# Designing a minibinder against START domain-containing protein 10

The starting design is a 68-residue minibinder with three helices and a phenylalanine-rich tail. Its target is START domain-containing protein 10 from Pancrustacea.

Target sequence: MDVGVVRVAEDKDFFNLKQLLDGENDWKLDYDKFPIKVWTKTLDNTNFKMIKVLATFTEVASETMYDVLHDPEYRKVWDQHMIDSHDIGFLNPNNDVGYYSMSCPSPLANRDFVLQRSWLDLGKEKYILNHSVYHVDYPPRKGFIRATSHMTGFLVRLNSHSGGCTLGYISQTDPQGTLPPWLVNRVTHIFGPKMVKSLHKATLGYEDWKMKNHPHLKPWHFPEQISSPRLTLDQCVMSEIEASKNFIQEGENIPATPEKSQDVPSKSKSFTPFKSKKSQKGKK

Starting binder: MEDDEGYSEDVKKIKKEIVAMLLGEPENIEKQAKELKELIKKLDSKEEYDQFLEILERYTKAFFIFAF

The predicted pose of the binder on its target:
Amino acid sequence: MDVGVVRVAEDKDFFNLKQLLDGENDWKLDYDKFPIKVWTKTLDNTNFKMIKVLATFTEVASETMYDVLHDPEYRKVWDQHMIDSHDIGFLNPNNDVGYYSMSCPSPLANRDFVLQRSWLDLGKEKYILNHSVYHVDYPPRKGFIRATSHMTGFLVRLNSHSGGCTLGYISQTDPQGTLPPWLVNRVTHIFGPKMVKSLHKATLGYEDWKMKNHPHLKPWHFPEQISSPRLTLDQCVMSEIEASKNFIQEGENIPATPEKSQDVPSKSKSFTPFKSKKSQKGKK
Amino acid sequence: MEDDEGYSEDVKKIKKEIVAMLLGEPENIEKQAKELKELIKKLDSKEEYDQFLEILERYTKAFFIFAF
Repeated sequence: MDVGVVRVAEDKDFFNLKQLLDGENDWKLDYDKFPIKVWTKTLDNTNFKMIKVLATFTEVASETMYDVLHDPEYRKVWDQHMIDSHDIGFLNPNNDVGYYSMSCPSPLANRDFVLQRSWLDLGKEKYILNHSVYHVDYPPRKGFIRATSHMTGFLVRLNSHSGGCTLGYISQTDPQGTLPPWLVNRVTHIFGPKMVKSLHKATLGYEDWKMKNHPHLKPWHFPEQISSPRLTLDQCVMSEIEASKNFIQEGENIPATPEKSQDVPSKSKSFTPFKSKKSQKGKK
Repeated sequence: MEDDEGYSEDVKKIKKEIVAMLLGEPENIEKQAKELKELIKKLDSKEEYDQFLEILERYTKAFFIFAF
């Protein structure tokens, strides 16, 4: 799916995620310690990198993992970096657009995202895809670098032998050409296992937490529970100039005061927890 | 700096260089990468090396953490 394009995800979009997760060609294996494998891939003619993680969870049901990845109330419990997250609107029962913002350690600027989320539950295989899109009411804003996700994908598979699951994760990063290959390799060794450990801990606490926190509220299973407004596609079209604006860039001379200045509705470059950057100076 | 938590001067230099790479322009990356490699070679304890890895994870997490 293309950055900035809102459309209903098709079977081919989910199949592409599955092919990337199942393929071995052109992937470099960077971590292999059971039950976790991590690969990286450099995309031709770009600075973009893809990261792939496969992990096995023998004691976690596939339905539980899928729900943890979906539940926005529970994300507030386990995602220590989130500042704000909320629904903007839905396209259909399996596609919505939302806002997500996250803290970064000083002196890095905080990041935010406007994301289309798409999902498909085939029982034994459960898919979640995200990519960055535009919304006229959510332009880049002061205090945040608008980050870009080219792809973030999850595939949760039932493991019929153990009753557990396997998790596949793909992220297409746009590091502004800032990390040398040997440093990316080091980060991959740290990030992959820590991500898996964090998700595992979250899955172990979910059922008890959910019983105390709207136990029947699962709009990703029950579309009649969706409370956000229906999107119109004209709300999701912005000029490339407007969409690429960022009011704050890391290392630029930006006021630190959190006051209401000339902050117009407000667009960087990189996704899923990329360093994204660019175009802070354009208000045009 | 509040988040320098008892780091040695060598670890503080490494943190500063990692942050500079993340904030810097792409044309400077090769030079910054060479400087960072030399700074890391100066670490002479497991504790300092573990602090380097912690800094690396903390400052790069924003570029690799998934969003939904």

The binder's first helix rests against the target loops around Pro107 and Pro180, and its second against target Trp182. The third runs along the target helix bearing Leu183, Arg186 and Val187. The tail reaches a largely hydrophobic area that includes target Trp78, Phe154, Phe191 and Met195.

Every structure, gain and loss described here is a computational estimate, with nothing measured. Each step makes substitutions in the binder and is compared with the baseline, the best design so far.

## Step 1: Position 60

Isoleucine in place of Thr60 scores below the baseline and is set aside. The threonine packs against target Val187, but the variant has no reliable pose. The larger side chain may fit poorly against this helix.

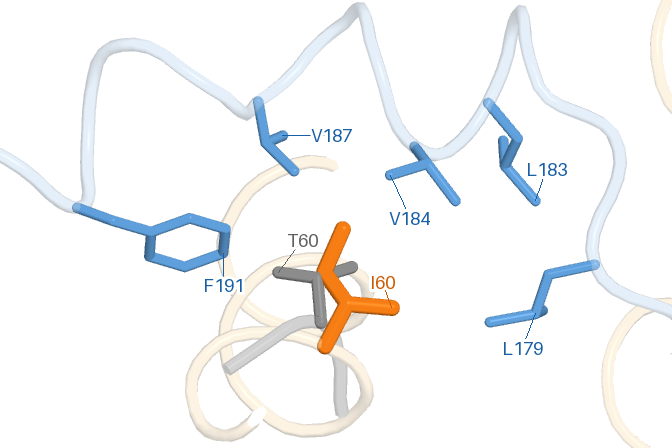
Isoleucine in place of Thr60 near target Leu183, Val184 and Val187, with the old side chain gray, the new one orange and target residues blue. Here and below, any dashes link polar atoms that lie close in one sampled model; the text counts only contacts that most of the models share.

## Step 2: Position 64

Histidine in place of Phe64 gives a predicted gain and becomes the baseline. The phenylalanine lies against target Ile51, Thr173, Val187 and Phe191. In a shifted pose, histidine keeps Phe191, meets Val184 and hydrogen-bonds to Thr188. A ring that can both pack and satisfy a hydroxyl plausibly suits this spot, though contacts also change elsewhere.

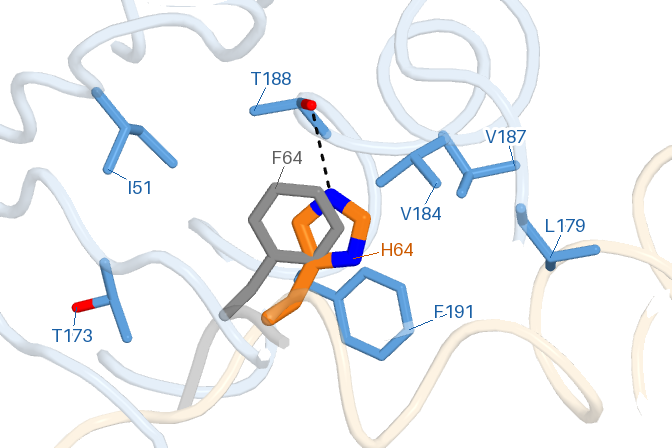
Histidine in place of Phe64, with target Val184, Thr188 and Phe191.

## Step 3: Position 21

With tryptophan in place of Met21, predicted affinity decreases, so the baseline stands. Both residues touch target Pro180 and hydrogen-bond to Thr178, and the indole adds packing on Thr178 and Leu179. Elsewhere, some contacts form while others vanish, including binder Thr60 against target Val184. The contacts do not clearly explain the loss.

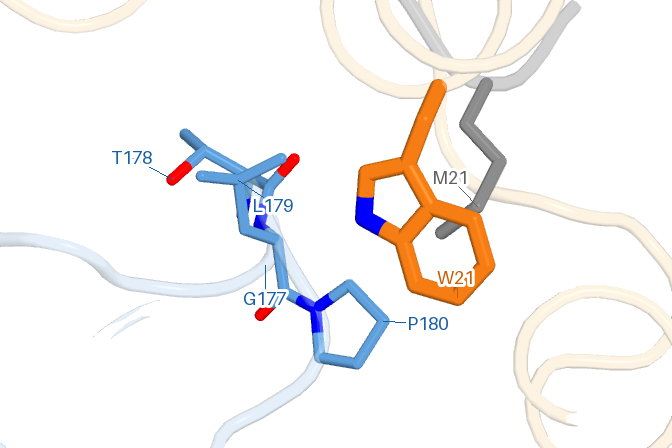
Tryptophan in place of Met21, beside target Thr178, Leu179 and Pro180.

## Step 4: Positions 21, 36 and 63

Tryptophan in place of Met21, isoleucine in place of Leu36 and tyrosine in place of Phe63 together score above the baseline. All three are carried forward.

Binder Trp21 sits as in step 3, while position 36 trades target Leu183 for Trp182. Binder Tyr63 retains the phenylalanine's packing on target Pro175, Gly177, Leu179 and Val184, and adds hydrogen bonds to the backbone of Thr178 and Leu179. Anchoring that loop with a hydroxyl is an attractive explanation, but its effect cannot be separated from that of the isoleucine.

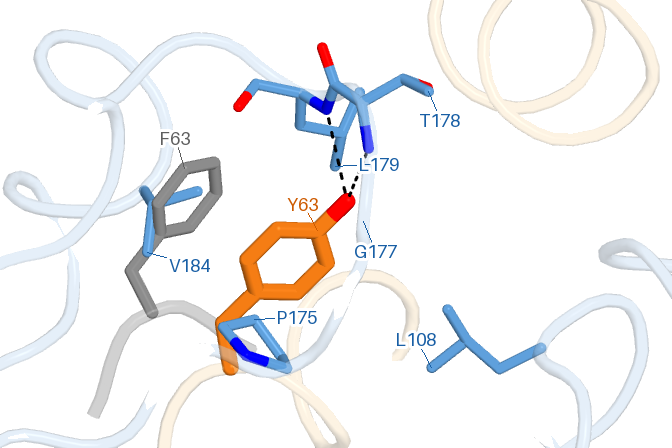
Tyrosine in place of Phe63, with target Pro175, Thr178, Leu179 and Val184.

## Step 5: Positions 25, 67 and 68

Leucine in place of Glu25, tyrosine in place of Ala67 and isoleucine in place of Phe68 bring a large predicted loss and are dropped. In the baseline, binder Glu25 has no stable contact, Ala67 grazes target Arg75 and Tyr100, and Phe68 packs on target Phe154. The variant's placement is uncertain. Crowding at 67 or losing the ring at 68 could contribute.

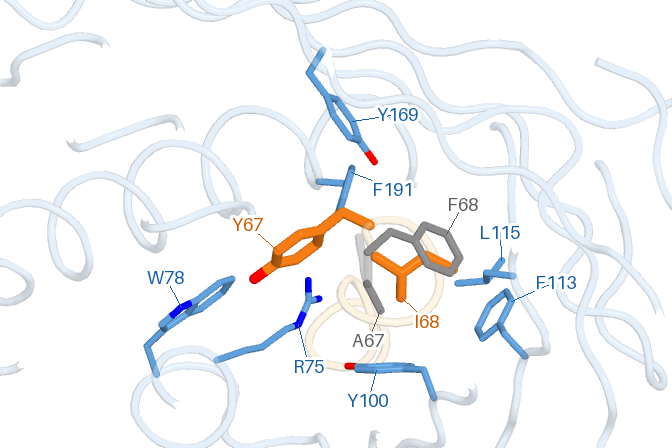
Isoleucine in place of Phe68 and tyrosine in place of Ala67, near target Arg75, Trp78 and Tyr100.

## Step 6: Positions 22, 33 and 58

Phenylalanine in place of Leu22, glutamate in place of Ala33 and isoleucine in place of Arg58 score far below the baseline, which is retained. Binder Leu22 nestles among target Pro107, Leu108, Leu179 and Glu250, Ala33 brushes target Trp182, and Arg58 lies on target Pro105. No dependable pose emerges. The ring may be too bulky for the leucine's niche, but any of the three could be responsible.

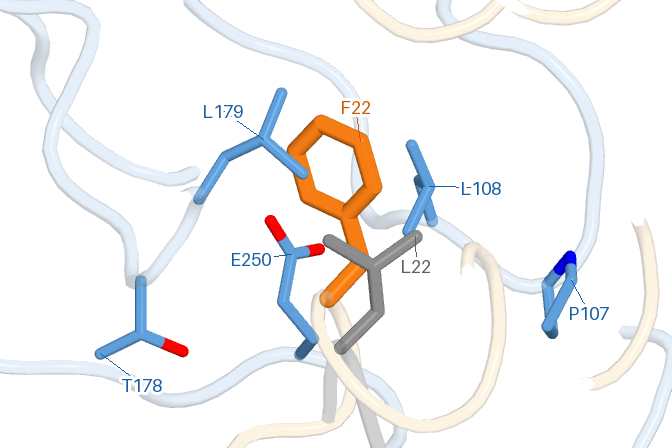
Phenylalanine in place of Leu22, with target Pro107, Leu108, Leu179 and Glu250.

## Step 7: Position 26

Alanine in place of Pro26 causes a steep predicted loss and is discarded. The proline makes no lasting target contact, yet the variant cannot be placed with confidence. Its rigid ring may help shape the turn between the binder's first two helices.

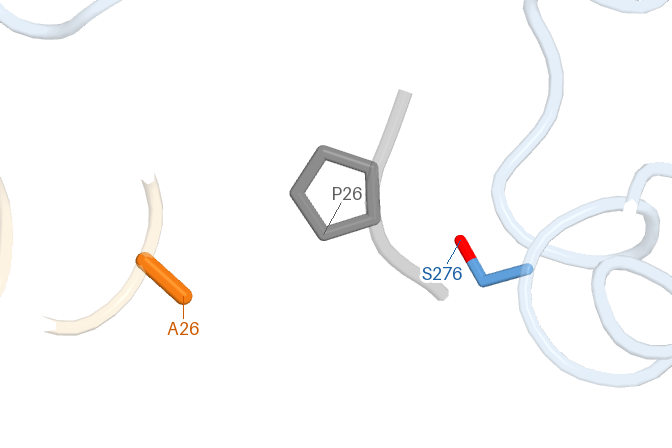
Alanine in place of Pro26, overlaid on the earlier design's pose, with target Ser276.

## Step 8: Positions 21 and 58

With arginine in place of Trp21 and glutamate in place of Arg58, predicted affinity decreases sharply, and neither is kept. The original side chains cover target Thr178 to Pro180 and target Pro105, respectively. The variant has no trustworthy pose. Adding charge at one site and reversing it at the other may suit these uncharged loop residues poorly.

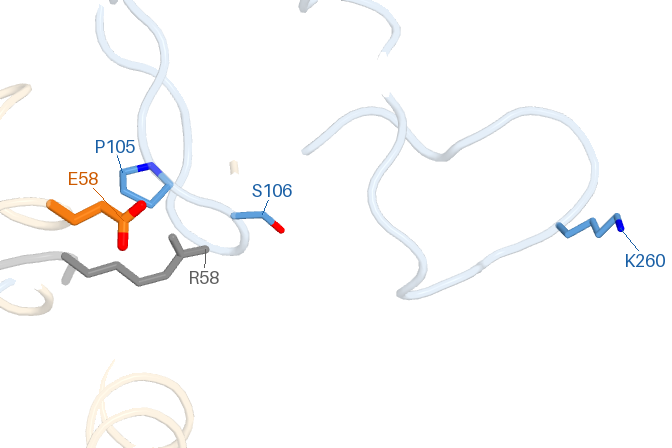
Glutamate in place of Arg58, near target Pro105, Ser106 and Lys260.

## Step 9: Position 25

Arginine in place of Glu25 scores well below the baseline and is not adopted. Neither residue holds a steady contact with the target. Binder Glu57 picks up target Lys194, and binder Lys61 leaves target Pro105. These small changes do not account for so large a loss.

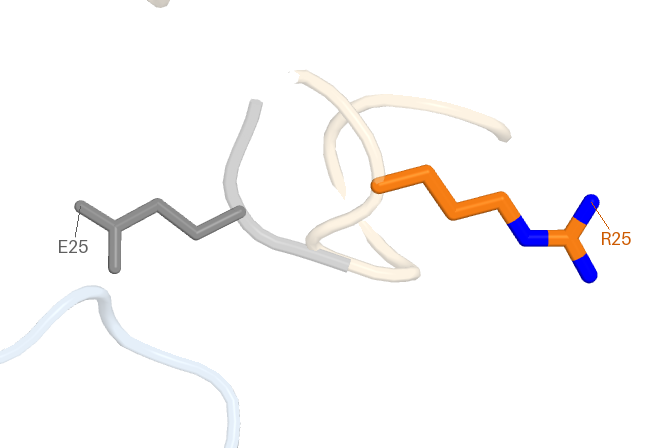
Arginine in place of Glu25, with the old binder overlaid on the new pose and no target residue close enough to draw.

## Step 10: Position 20

Leucine in place of Ala20 produces a large predicted loss, leaving the baseline unchanged. The alanine has no persistent target contact, and the variant's pose is unresolved. A bulkier side chain might disturb the packing of the binder's own helices.

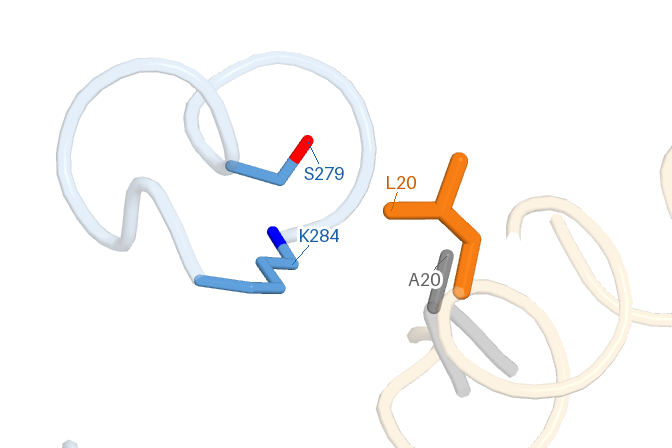
Leucine in place of Ala20, overlaid on the earlier design's pose, with target Ser279 and Lys284.

## Step 11: Positions 61 and 67

Histidine in place of Lys61 and proline in place of Ala67 score far below the baseline and are both dropped. The histidine keeps target His81, exchanges Pro105 for Met102 and Cys104, and hydrogen-bonds to the Ser103 backbone. The proline, like the alanine, makes only glancing contact. The pose shifts, perhaps because proline restricts the tail, and the new hydrogen bond does not secure a gain.

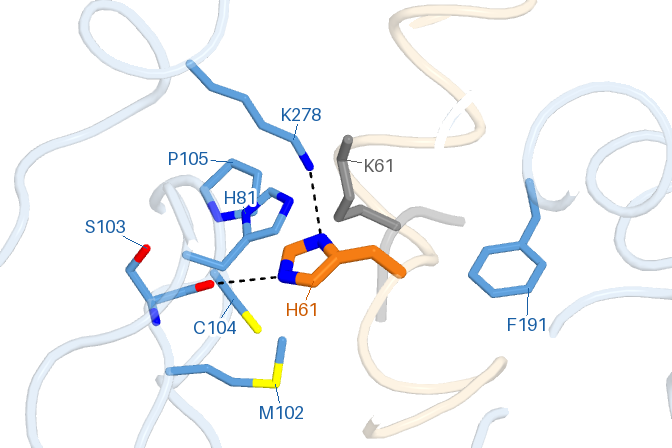
Histidine in place of Lys61, with target His81 and Met102 through Pro105.

## Step 12: Positions 46 and 66

With glutamine in place of Lys46 and methionine in place of Phe66, predicted affinity increases, and the pair joins the baseline. Position 46 has no steady target contact in either form. Binder Met66 preserves the backbone hydrogen bond to target Arg75 and the packing on Tyr169 and Met195, and also reaches Trp78. A flexible chain may fit among these side chains better than a rigid ring, although neither substitution is tested alone.

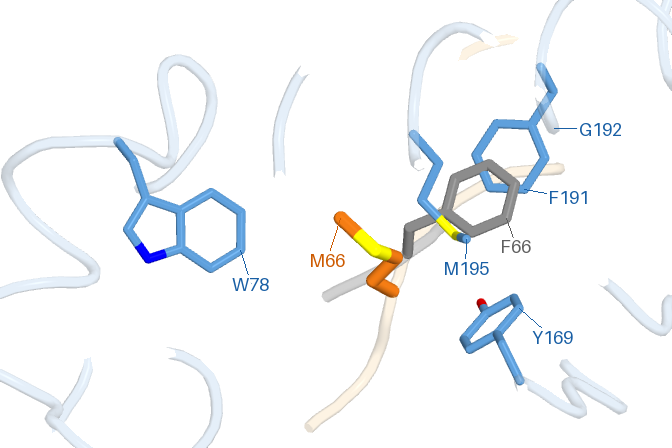
Methionine in place of Phe66, among target Trp78, Tyr169 and Met195.

## Step 13: Positions 21 and 37

Leucine in place of Trp21 and threonine in place of Lys37 yield a large predicted loss, so neither is retained. Leucine still meets target Leu179 and Pro180 and bonds to Thr178 through its own backbone, but no longer packs on Thr178. Threonine scarcely reaches target Trp182, which the long lysine lies against. Shortening both side chains may leave this region too thinly covered.

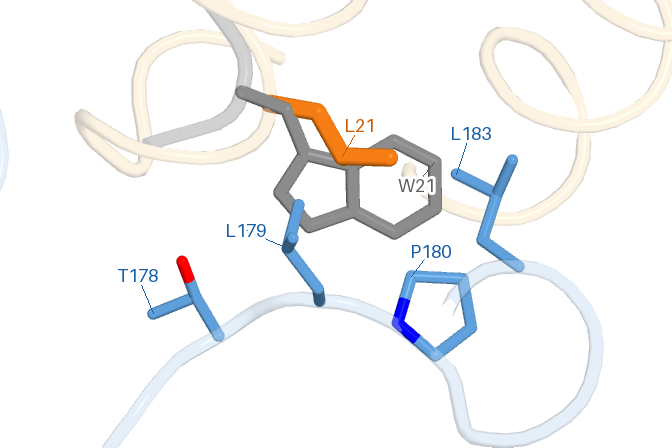
Leucine in place of Trp21, beside target Thr178, Leu179 and Pro180.

## Step 14: Positions 24 and 29

Asparagine in place of Gly24 and lysine in place of Ile29 score above the baseline and are carried forward. Neither position engages the target steadily, before or after. Binder Glu25 now touches target Thr178, and binder Ala33 and Ile40 take over from Ile36 against target Trp182. The benefit is probably indirect, perhaps through the shape of the turn and the seating of the second helix.

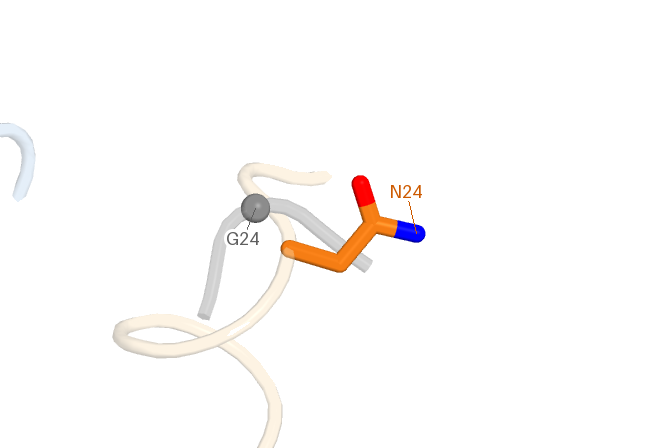
Asparagine in place of Gly24, with no target residue close enough to draw.

## Step 15: Positions 60, 61 and 67

Alanine in place of Thr60, histidine in place of Lys61 and proline in place of Ala67 lead to a large predicted loss. The baseline stays.

The alanine gives up the threonine's packing on target Val184. The histidine preserves the lysine's contacts and adds a hydrogen bond to the target Ser103 backbone. In this baseline, binder Ala67 packs on target Phe113 and Leu115 and makes a backbone hydrogen bond to Thr152. Proline keeps the packing but loses the bond, consistent with its lack of an amide hydrogen.

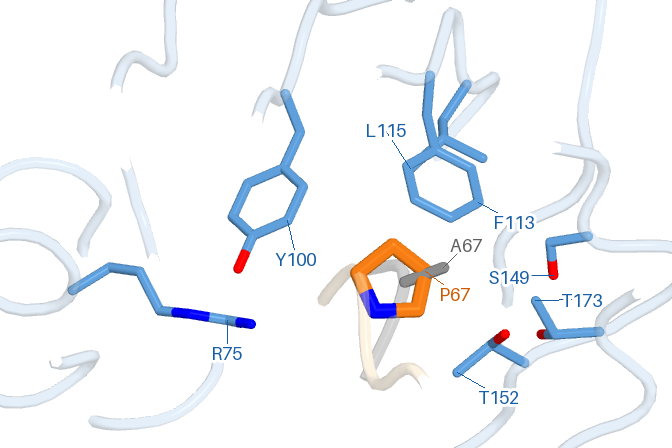
Proline in place of Ala67, with target Tyr100, Phe113, Leu115 and Thr152.

## Step 16: Positions 60 and 67

Alanine in place of Thr60 and proline in place of Ala67 score far below the baseline and are not kept. The pose shifts, and contact with target Val184 and the bond to Thr152 again disappear, although the proline gains a backbone bond to target Arg75. The histidine of step 15 is therefore not needed for a large loss. Proline is common to steps 11, 15 and 16, making it a suspect, but it is never tried alone.

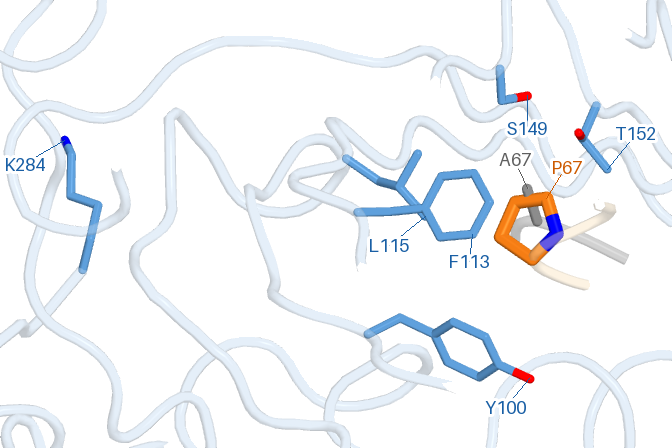
Proline in place of Ala67, near target Phe113, Leu115, Ser149 and Thr152.

## The resulting design

The best design is the one from step 14, which accumulates the substitutions of steps 2, 4, 12 and 14. It scores far above the starting binder and has a confidently predicted interface.

Final binder: MEDDEGYSEDVKKIKKEIVAWLLNEPENKEKQAKEIKELIKKLDSQEEYDQFLEILERYTKAYHIMAF

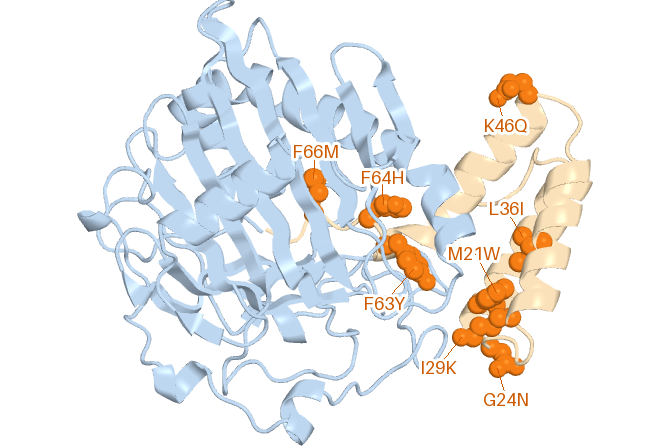
The final complex, with the target pale blue, the binder pale orange and side chains that differ from the start as orange spheres.

## What this target wants

The predictions favor hydrophobic packing combined with well-placed hydrogen bonds, chiefly from the binder's third helix and tail. The clearest single lesson is a polar ring at binder position 64, where histidine pairs with target Thr188. The favored combinations also have Tyr63 bonding to the target backbone at Thr178 and Leu179, a flexible Met66 against target Trp78, Tyr169 and Met195, a small Ala67, and an aromatic Phe68 beside target Phe154.

Further along the interface, binder Leu22 bridges two target loops, and Trp21 covers target Thr178 to Pro180, though tryptophan scores below methionine when introduced alone. The long Lys37 lies on target Trp182. Binder Phe52, Leu56 and Thr60 line the target helix from Leu183 to Val187, while binder Glu57 forms a salt bridge with target Lys194.

The predictions argue against isoleucine at binder position 60 and, on evidence from combined substitutions only, against alanine there, proline at 67 and shorter side chains at 21 and 37 together. They also favor keeping binder Ala20, Glu25 and Pro26: the single substitution tried at each brings a large predicted loss despite little or no direct contact with the target.